Engineer: What surface of the target, the DNA mismatch endonuclease Vsr, does this 84-residue minibinder cover?

Target: MADTVSKETRSRIMAAVRGRNTQPELSLRSYLHRAGFRYRLHDKKLPGRPDLVFPKYGAVIFVNGCFWHGHDCTRFSWPKTREAFWCEKILGNKNRDARNHMELLLAGWRVAIVWGCSLQGKTSLGIDTVASECVRWLGSTEQTLSIFGSGTRAGGR

Starting binder: DDDVETIYYLVYALIRKFPNSPAFIKIIKSMDPDGKILKALKALMKSKELSPREKYIVSIIYNILEVVRKYFKKLLKKEEKKKR

Predicted starting complex, target first:
Amino acid sequence: MADTVSKETRSRIMAAVRGRNTQPELSLRSYLHRAGFRYRLHDKKLPGRPDLVFPKYGAVIFVNGCFWHGHDCTRFSWPKTREAFWCEKILGNKNRDARNHMELLLAGWRVAIVWGCSLQGKTSLGIDTVASECVRWLGSTEQTLSIFGSGTRAGGR
Amino acid sequence: DDDVETIYYLVYALIRKFPNSPAFIKIIKSMDPDGKILKALKALMKSKELSPREKYIVSIIYNILEVVRKYFKKLLKKEEKKKR
Repeated sequence: MADTVSKETRSRIMAAVRGRNTQPELSLRSYLHRAGFRYRLHDKKLPGRPDLVFPKYGAVIFVNGCFWHGHDCTRFSWPKTREAFWCEKILGNKNRDARNHMELLLAGWRVAIVWGCSLQGKTSLGIDTVASECVRWLGSTEQTLSIFGSGTRAGGR
Repeated sequence: DDDVETIYYLVYALIRKFPNSPAFIKIIKSMDPDGKILKALKALMKSKELSPREKYIVSIIYNILEVVRKYFKKLLKKEEKKKR
């Protein structure tokens, strides 16, 4: 684990990304709630336990940490130690994410992904910009949305 | 670039286009009817002899096959109940 950071630090990062109620998630939830939107949290019956579930809009929103989900942006780099372990872990997560999104779409849900790089660091778009785009999308008929930070490749690539 | 999201979305789009096509359903029903291919793929995903990238590719194939079979299995079940 002492990849580009210490093993202990990497483990804390993984736990924070995999845990519920991350700081970026809480910020988005608070904004949307104050804007009048009501949602369910981490519905265990839905593929991937989306962070926010909006039954009124037939929509779900995932708030993804860029490292754990392998987002091709400035906040992600492949670990230099234990490469096979981390490659297997992160690629497995990317595959699982994509499957979950497809299953949700097949079940009639619209799916949005808000990447951590849009809310944190020098690539941040700011909470107002991100939340406004989520509000716009919720009121639309668009099937998918992906919000990523400035200077990040389109579509997260 | 990892285009796994694109691959899954294309599969979703294809399913949306042909949910009731008799030819498409016939092909799906003939694919791995006893689940032997799925079992072989699952075992391959756990192999010590495959690289992480190879396992990743195999897992994408496994997931697509499994999701498609599960989705159409549900549709076929509903059709048979209506015919009783």

Analyst: Mainly one helical face, from Ala84 to Leu106, where polar Asn95 and Arg99 lie beside hydrophobic Met102, Leu105 and Leu106. The binder meets it with helices 1 and 4. Every structure and outcome here is a model's prediction, with no laboratory measurement behind it. Each candidate is compared with the template, the best design so far.

Engineer: Take D2N+K55L+S59A+I60L. The binder's Lys55 forms a salt bridge with the target's Glu88, Ser59 hydrogen-bonds to Asn95, Asp2 grazes Lys94 and Arg157, and Ile60 grazes Asn95.

Analyst: It is far less likely to bind, by the model, and has no reliable placement. Leucine and alanine side chains cannot make those polar links, which may matter, though no substitution is isolated.

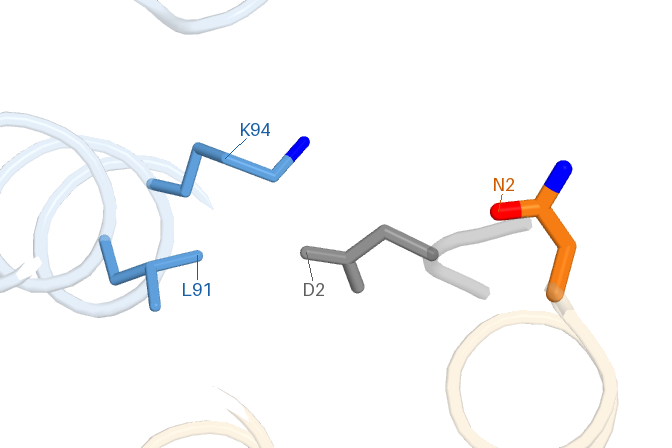
D2N near the target's Leu91 and Lys94, with the old side chain gray, the new one orange and target residues blue. Throughout, dashed lines are the polar contacts of just the one model drawn; some don't hold up in repeat predictions, and the text doesn't count them.

Engineer: And N63E alone? The binder's Asn63 hydrogen-bonds to Asn95 and Arg99 and rests against the latter.

Analyst: That is predicted to be strongly deleterious, leaving the pose uncertain. An acid beside arginine sounds attractive, but glutamate is longer and cannot donate hydrogen bonds, so the site probably favors a compact, neutral amide.

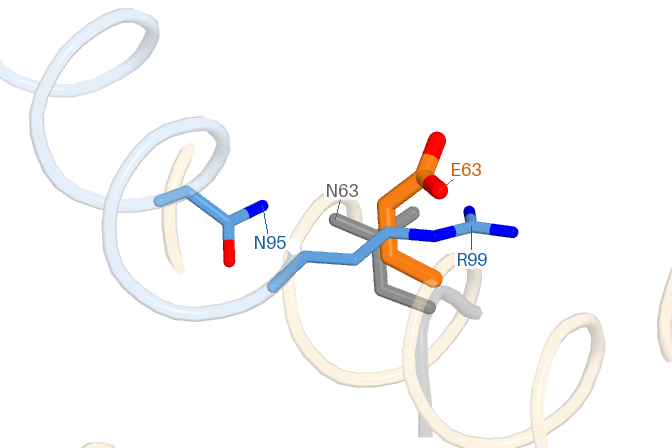
N63E laid onto the earlier pose, beside the target's Asn95 and Arg99.

Engineer: What about Y8V+N63S+E66M+Y71I? Binder Tyr8 hydrogen-bonds to Asn95 and lies across Ala98, Arg99 and Met102. Asn63 links Asn95 and Arg99, Glu66 pairs with Arg99, and Tyr71 touches Leu106.

Analyst: It comes out far behind in the prediction, with no dependable complex. Several of Arg99's partners change at once, plausibly stripping the center of the interface.

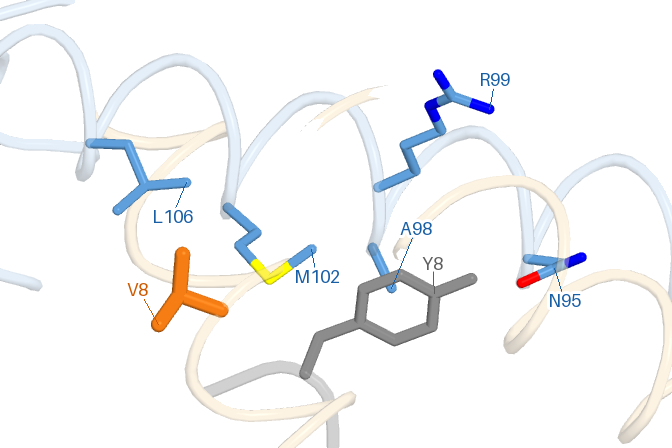
Y8V laid onto the earlier pose, with the target's Asn95, Ala98, Arg99 and Met102.

Engineer: In Y9W+S59D+E66N, the binder's Tyr9 starts against Leu105 and Thr144, Ser59 bonded to Asn95, and Glu66 paired with Arg99.

Analyst: By the model, binding is much less likely, and the docking is unresolved. Losing the charge that faces Arg99 is one suspect, and the bulkier ring is another.

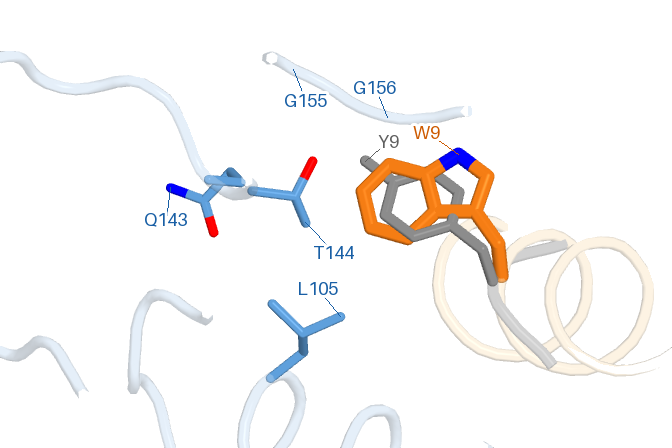
Y9W near the target's Leu105, Gln143 and Thr144.

Engineer: How does V11E+Y12V+Y56D+Y71I fare? On the binder, Val11, Tyr12 and Tyr71 help cover Met102, Leu105 and Leu106. Tyr12 also hydrogen-bonds to Gln143, and Tyr56 touches Leu91 and Asn95.

Analyst: The set is predicted to be severely deleterious, and no trustworthy pose emerges. Smaller side chains and an added charge probably make a poor cover for that hydrophobic patch.

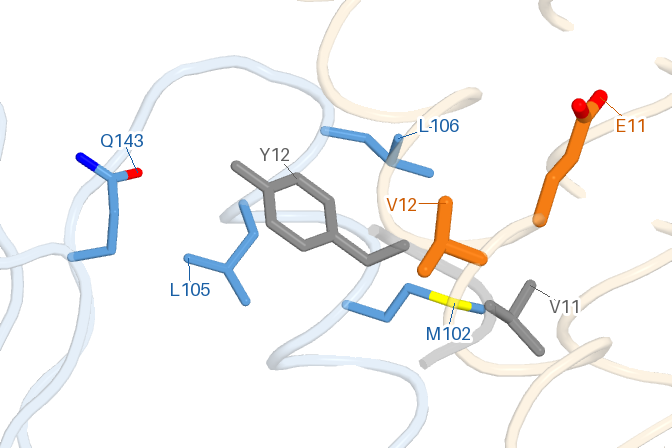
Y12V and V11E laid onto the earlier pose, by the target's Met102, Leu105 and Leu106.

Engineer: Y62P replaces a binder tyrosine in helix 4 that has no lasting target contact.

Analyst: It falls far behind in the prediction, without a credible placement. Proline lacks the backbone NH a helix needs, so it likely distorts the stretch carrying Asn63 and Glu66.

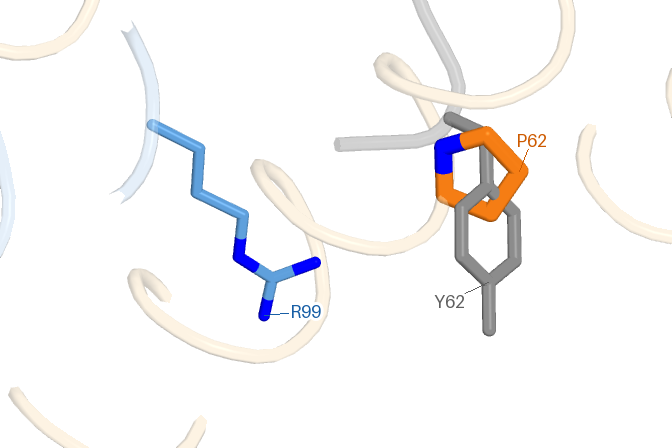
Y62P laid onto the earlier pose, near the target's Arg99.

Engineer: Consider D1E+V4S+Y12W+K55Q. Binder Asp1 sits near the like-charged Asp72, Val4 touches Lys94 and Ala98, Tyr12 covers the hydrophobic patch and bonds to Gln143, and Lys55 pairs with Glu88.

Analyst: This candidate is much less likely to bind, by the model, and its position is uncertain. Altered packing and the lost charge could both contribute.

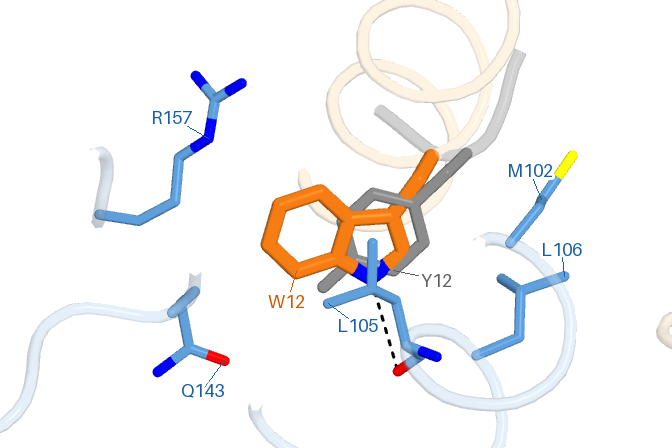
Y12W among the target's Met102, Leu105, Leu106 and Gln143.

Engineer: What of I60V, where the binder's isoleucine only brushes Asn95?

Analyst: It is predicted to be neutral, so the template stays. Val60 settles against Asn95 while Val4 loses Lys94 and Ala98, perhaps an even trade.

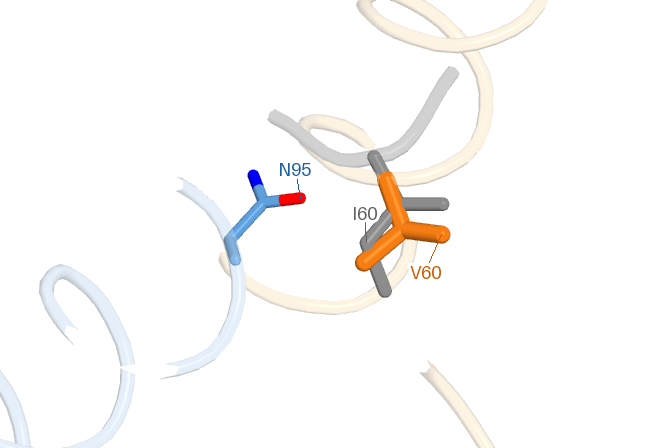
I60V beside the target's Asn95.

Engineer: And D1E+V4G+V67P? Binder Asp1 is near Asp72, Val4 meets Lys94 and Ala98, and Val67 leans on Arg99 and Met102.

Analyst: The prediction puts it far behind and cannot place it reliably. Glycine and proline both tend to destabilize helices, and here one lands in each contacting helix.

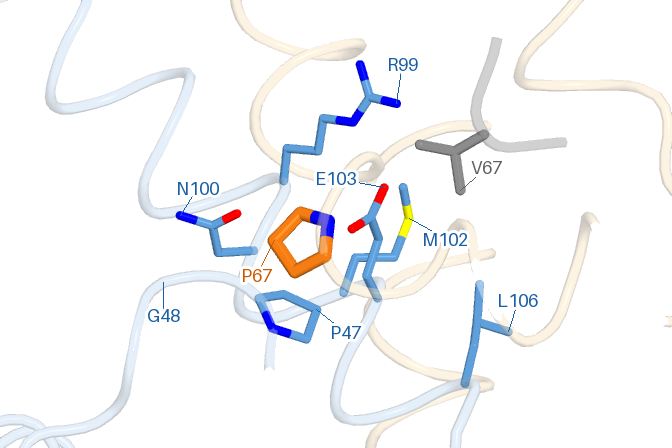
V67P laid onto the earlier pose, near the target's Arg99, Met102 and Glu103.

Engineer: V4L changes only that binder valine against Lys94 and Ala98.

Analyst: Binding becomes less likely, by the model. Leucine touches the same residues, so the contacts do not explain the drop.

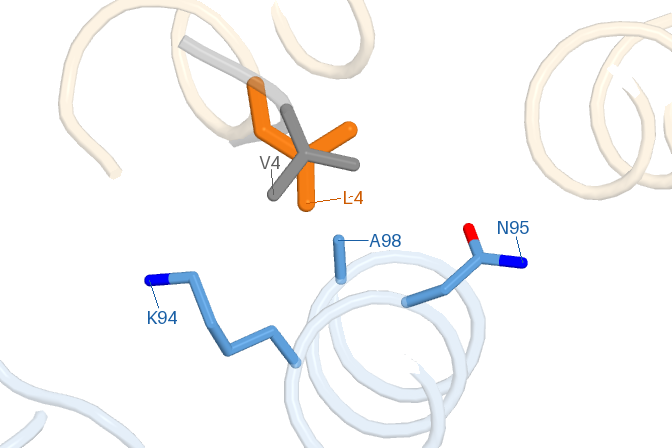
V4L with the target's Lys94, Asn95 and Ala98.

Engineer: E66D shortens the binder acid that forms a salt bridge with Arg99.

Analyst: It is predicted to be beneficial and becomes the template. Asp66 keeps the bridge and also nestles against Arg99. The shorter, less flexible side chain may hold the pair more snugly.

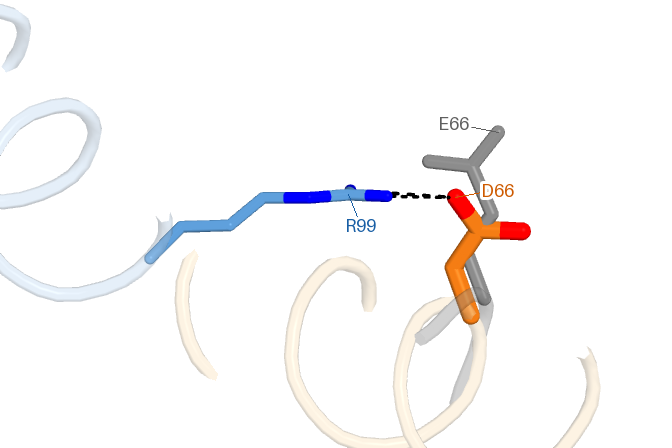
E66D facing the target's Arg99.

Engineer: Now V4Y+E5H+Y8W. Binder Val4 and Glu5 touch Ala98, Glu5 hydrogen-bonds to His101, and Tyr8 bonds to Asn95 while spanning Ala98, Arg99 and Met102.

Analyst: It comes out behind in the prediction. Tyr4 adds hydrogen bonds to Asn95 and the Lys94 backbone, but His5 makes no lasting contact, and Trp8 keeps the packing without the Asn95 bond. Tyr9 also leaves Leu105, and Val67 leaves Met102. Those losses may outweigh the gains.

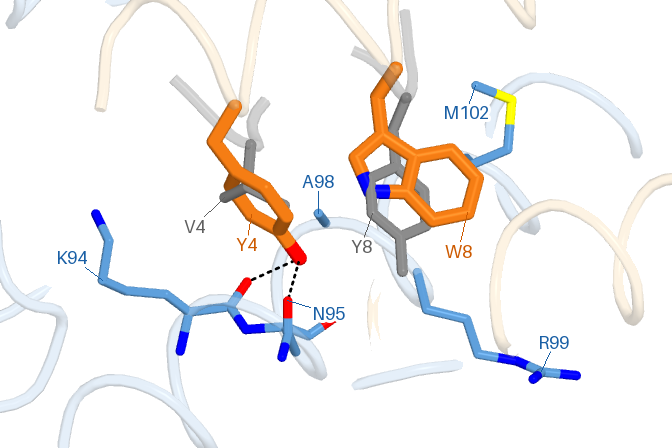
Y8W and V4Y along the target's Lys94, Asn95, Ala98, Arg99 and Met102.

Engineer: What happens with D1M+S59E+I60M? Binder Asp1 now has no regular partner, Ser59 hydrogen-bonds to Asn95, and Ile60 skims it.

Analyst: This one is more likely to bind, by the model, and takes over as template, keeping Asp66. Glu59 rests on Asn95 without serine's hydrogen bonds, Met60 still skims it, and Met1 grazes Arg157. Asp2 gains a salt bridge with Lys94 and Tyr56 a backbone hydrogen bond with Asn95, while Val4 and Glu5 leave Ala98 and Glu5 loses His101. A small resettling may be responsible, but no single substitution can be credited.

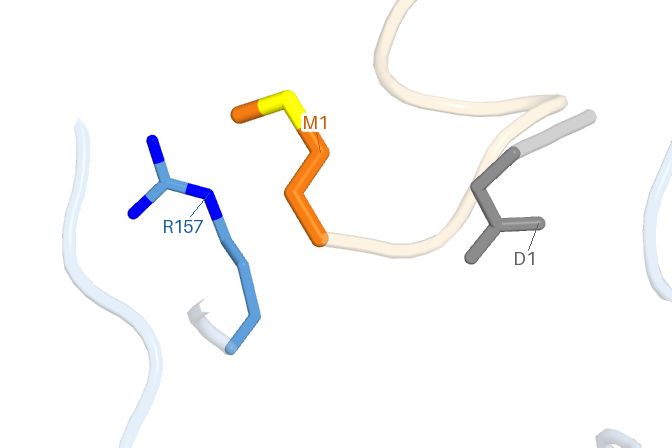
D1M near the target's Arg157, with the old binder laid onto the new pose.

Engineer: Then E5Y+P33A+Y56S? Binder Glu5 and Pro33 make no stable contact, while Tyr56 lies on Leu91, Lys94 and Asn95 and has that backbone bond.

Analyst: The combination is predicted to be neutral and is not kept. Tyr5 hydrogen-bonds to Asp97 and covers Ala98 and His101, and Tyr9 gains a bond to His101. Ser56 adds a bond to Asn95 but gives up some packing, Asp2 loses its salt bridge, and Ala33 stays clear of the target. The changes may cancel.

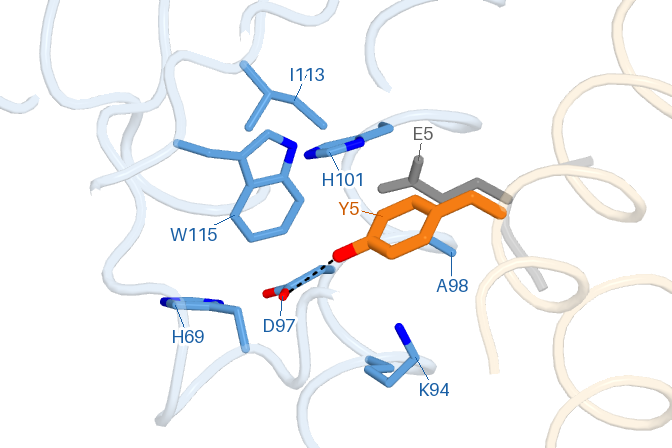
E5Y by the target's Asp97, Ala98 and His101.

Engineer: Take P52L+E59Q+D66I. Binder Pro52 sits on Ala84, Cys87 and Glu88, Glu59 on Asn95, and Asp66 pairs with Arg99.

Analyst: It is predicted to be heavily deleterious. Leu52 retains only Glu88, Ile66 touches Arg99 with no charge to offer, and Lys55 loses its salt bridge. Gln59's new hydrogen bond to Asn95 apparently cannot compensate.

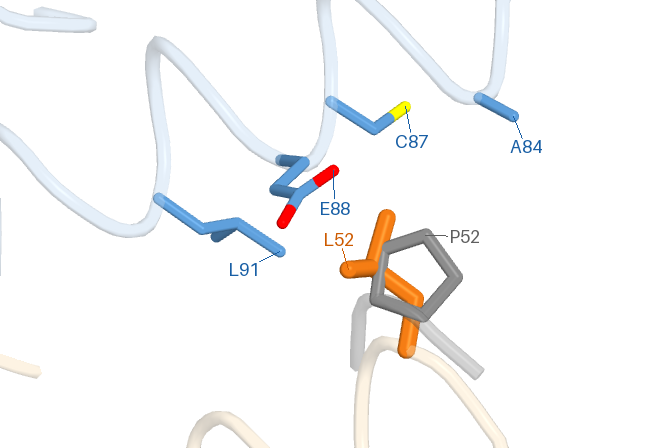
P52L beside the target's Ala84, Cys87 and Glu88.

Engineer: How about V4I+E5Y+R16K+Y56S? Binder Val4 just brushes Asn95, Arg16 brushes Gln143, Glu5 is unengaged, and Tyr56 lies along Leu91, Lys94 and Asn95.

Analyst: It comes out ahead in the prediction and is the new template. Ile4 presses on Lys94 and Asn95, and Tyr5 bonds to Asp97 while reaching Ala98, His101 and Ile113. Ser56 and Tyr9 again bond to Asn95 and His101, Asp2 loses its bridge, and Lys16 remains marginal. E5Y+Y56S is neutral in the company of P33A, so Ile4's packing may tip the balance, though it is not isolated.

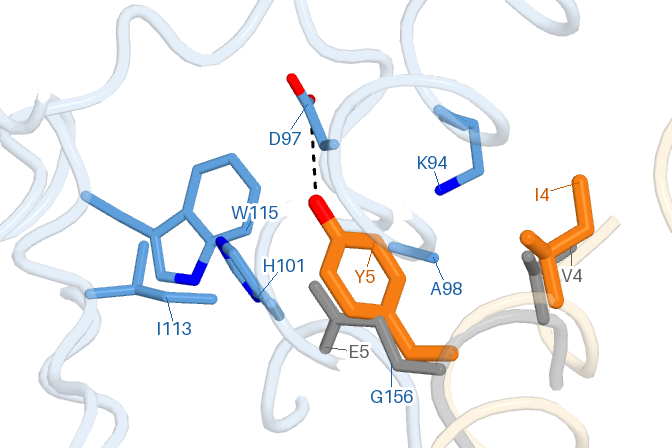
E5Y and V4I with the target's Lys94, Asp97, Ala98, His101 and Ile113.

Engineer: And T6Q+Y8T+P52R+Y71F? Binder Thr6 has no regular contact, Tyr8 spans Asn95, Ala98, Arg99 and Met102, Pro52 meets Ala84, Cys87 and Glu88, and Tyr71 touches Leu106.

Analyst: By the model, it is far less likely to bind. Thr8 reaches only His101 and Met102, and Arg52 only Cys87. Phe71 keeps Leu106 and Gln6 picks up Arg153, so the losses at positions 8 and 52 seem the likelier causes.

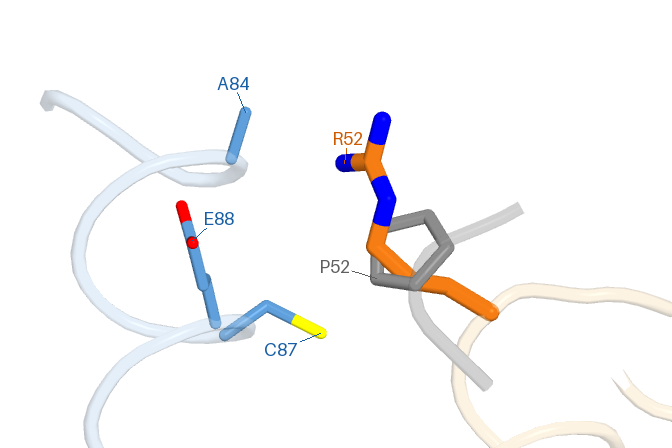
P52R near the target's Ala84, Cys87 and Glu88.

Engineer: A40L alters a binder alanine in helix 3, which does not engage the target.

Analyst: It comes out level in the prediction and is not adopted. Leucine makes no lasting contact either, which probably explains the tie.

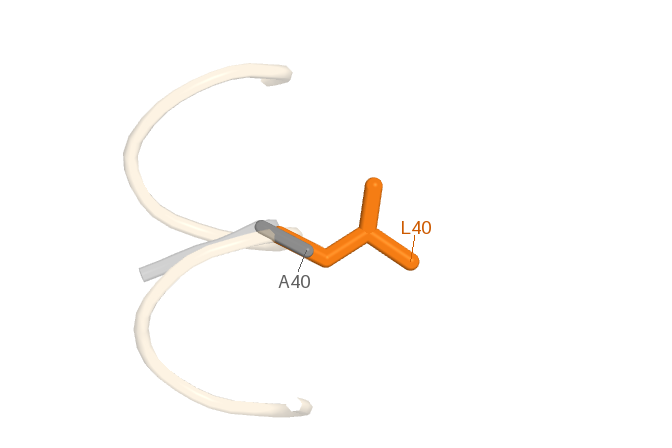
A40L, with no target residue close enough to be drawn.

Engineer: Which design is best overall?

Analyst: The one combining E66D, D1M+S59E+I60M and V4I+E5Y+R16K+Y56S. It comes out far ahead of the start in the prediction, with a confidently modelled interface.

Final binder: MDDIYTIYYLVYALIKKFPNSPAFIKIIKSMDPDGKILKALKALMKSKELSPREKSIVEMIYNILDVVRKYFKKLLKKEEKKKR

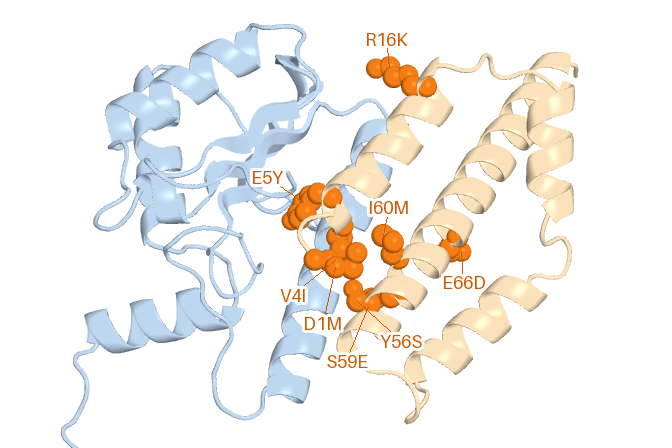
The final complex, with the target pale blue, the binder pale orange and side chains that differ from the start as orange spheres.

Engineer: So what does this target want from a binder?

Analyst: The predictions favor a neutral amide at binder position 63 and a short acid at 66, both facing the target's Arg99, and each supported by a lone substitution. The other preferences rest on contacts and combined changes. Tyr8 spans the center, while Tyr9, Val11, Tyr12, Ile15, Val67 and Tyr71 give nonpolar cover to Met102, Leu105 and Leu106. Ile4, Ser56 and Glu59 surround Asn95, Tyr5's ring and hydroxyl suit the patch at Asp97 and His101, and compact Pro52 fits against Ala84, Cys87 and Glu88.

The predictions disfavor glutamate at 63, leucine at 4 and proline in the middle of helix 4. Less certainly, they argue against removing the charge at 66, shrinking Tyr8 or Tyr12, or enlarging Pro52.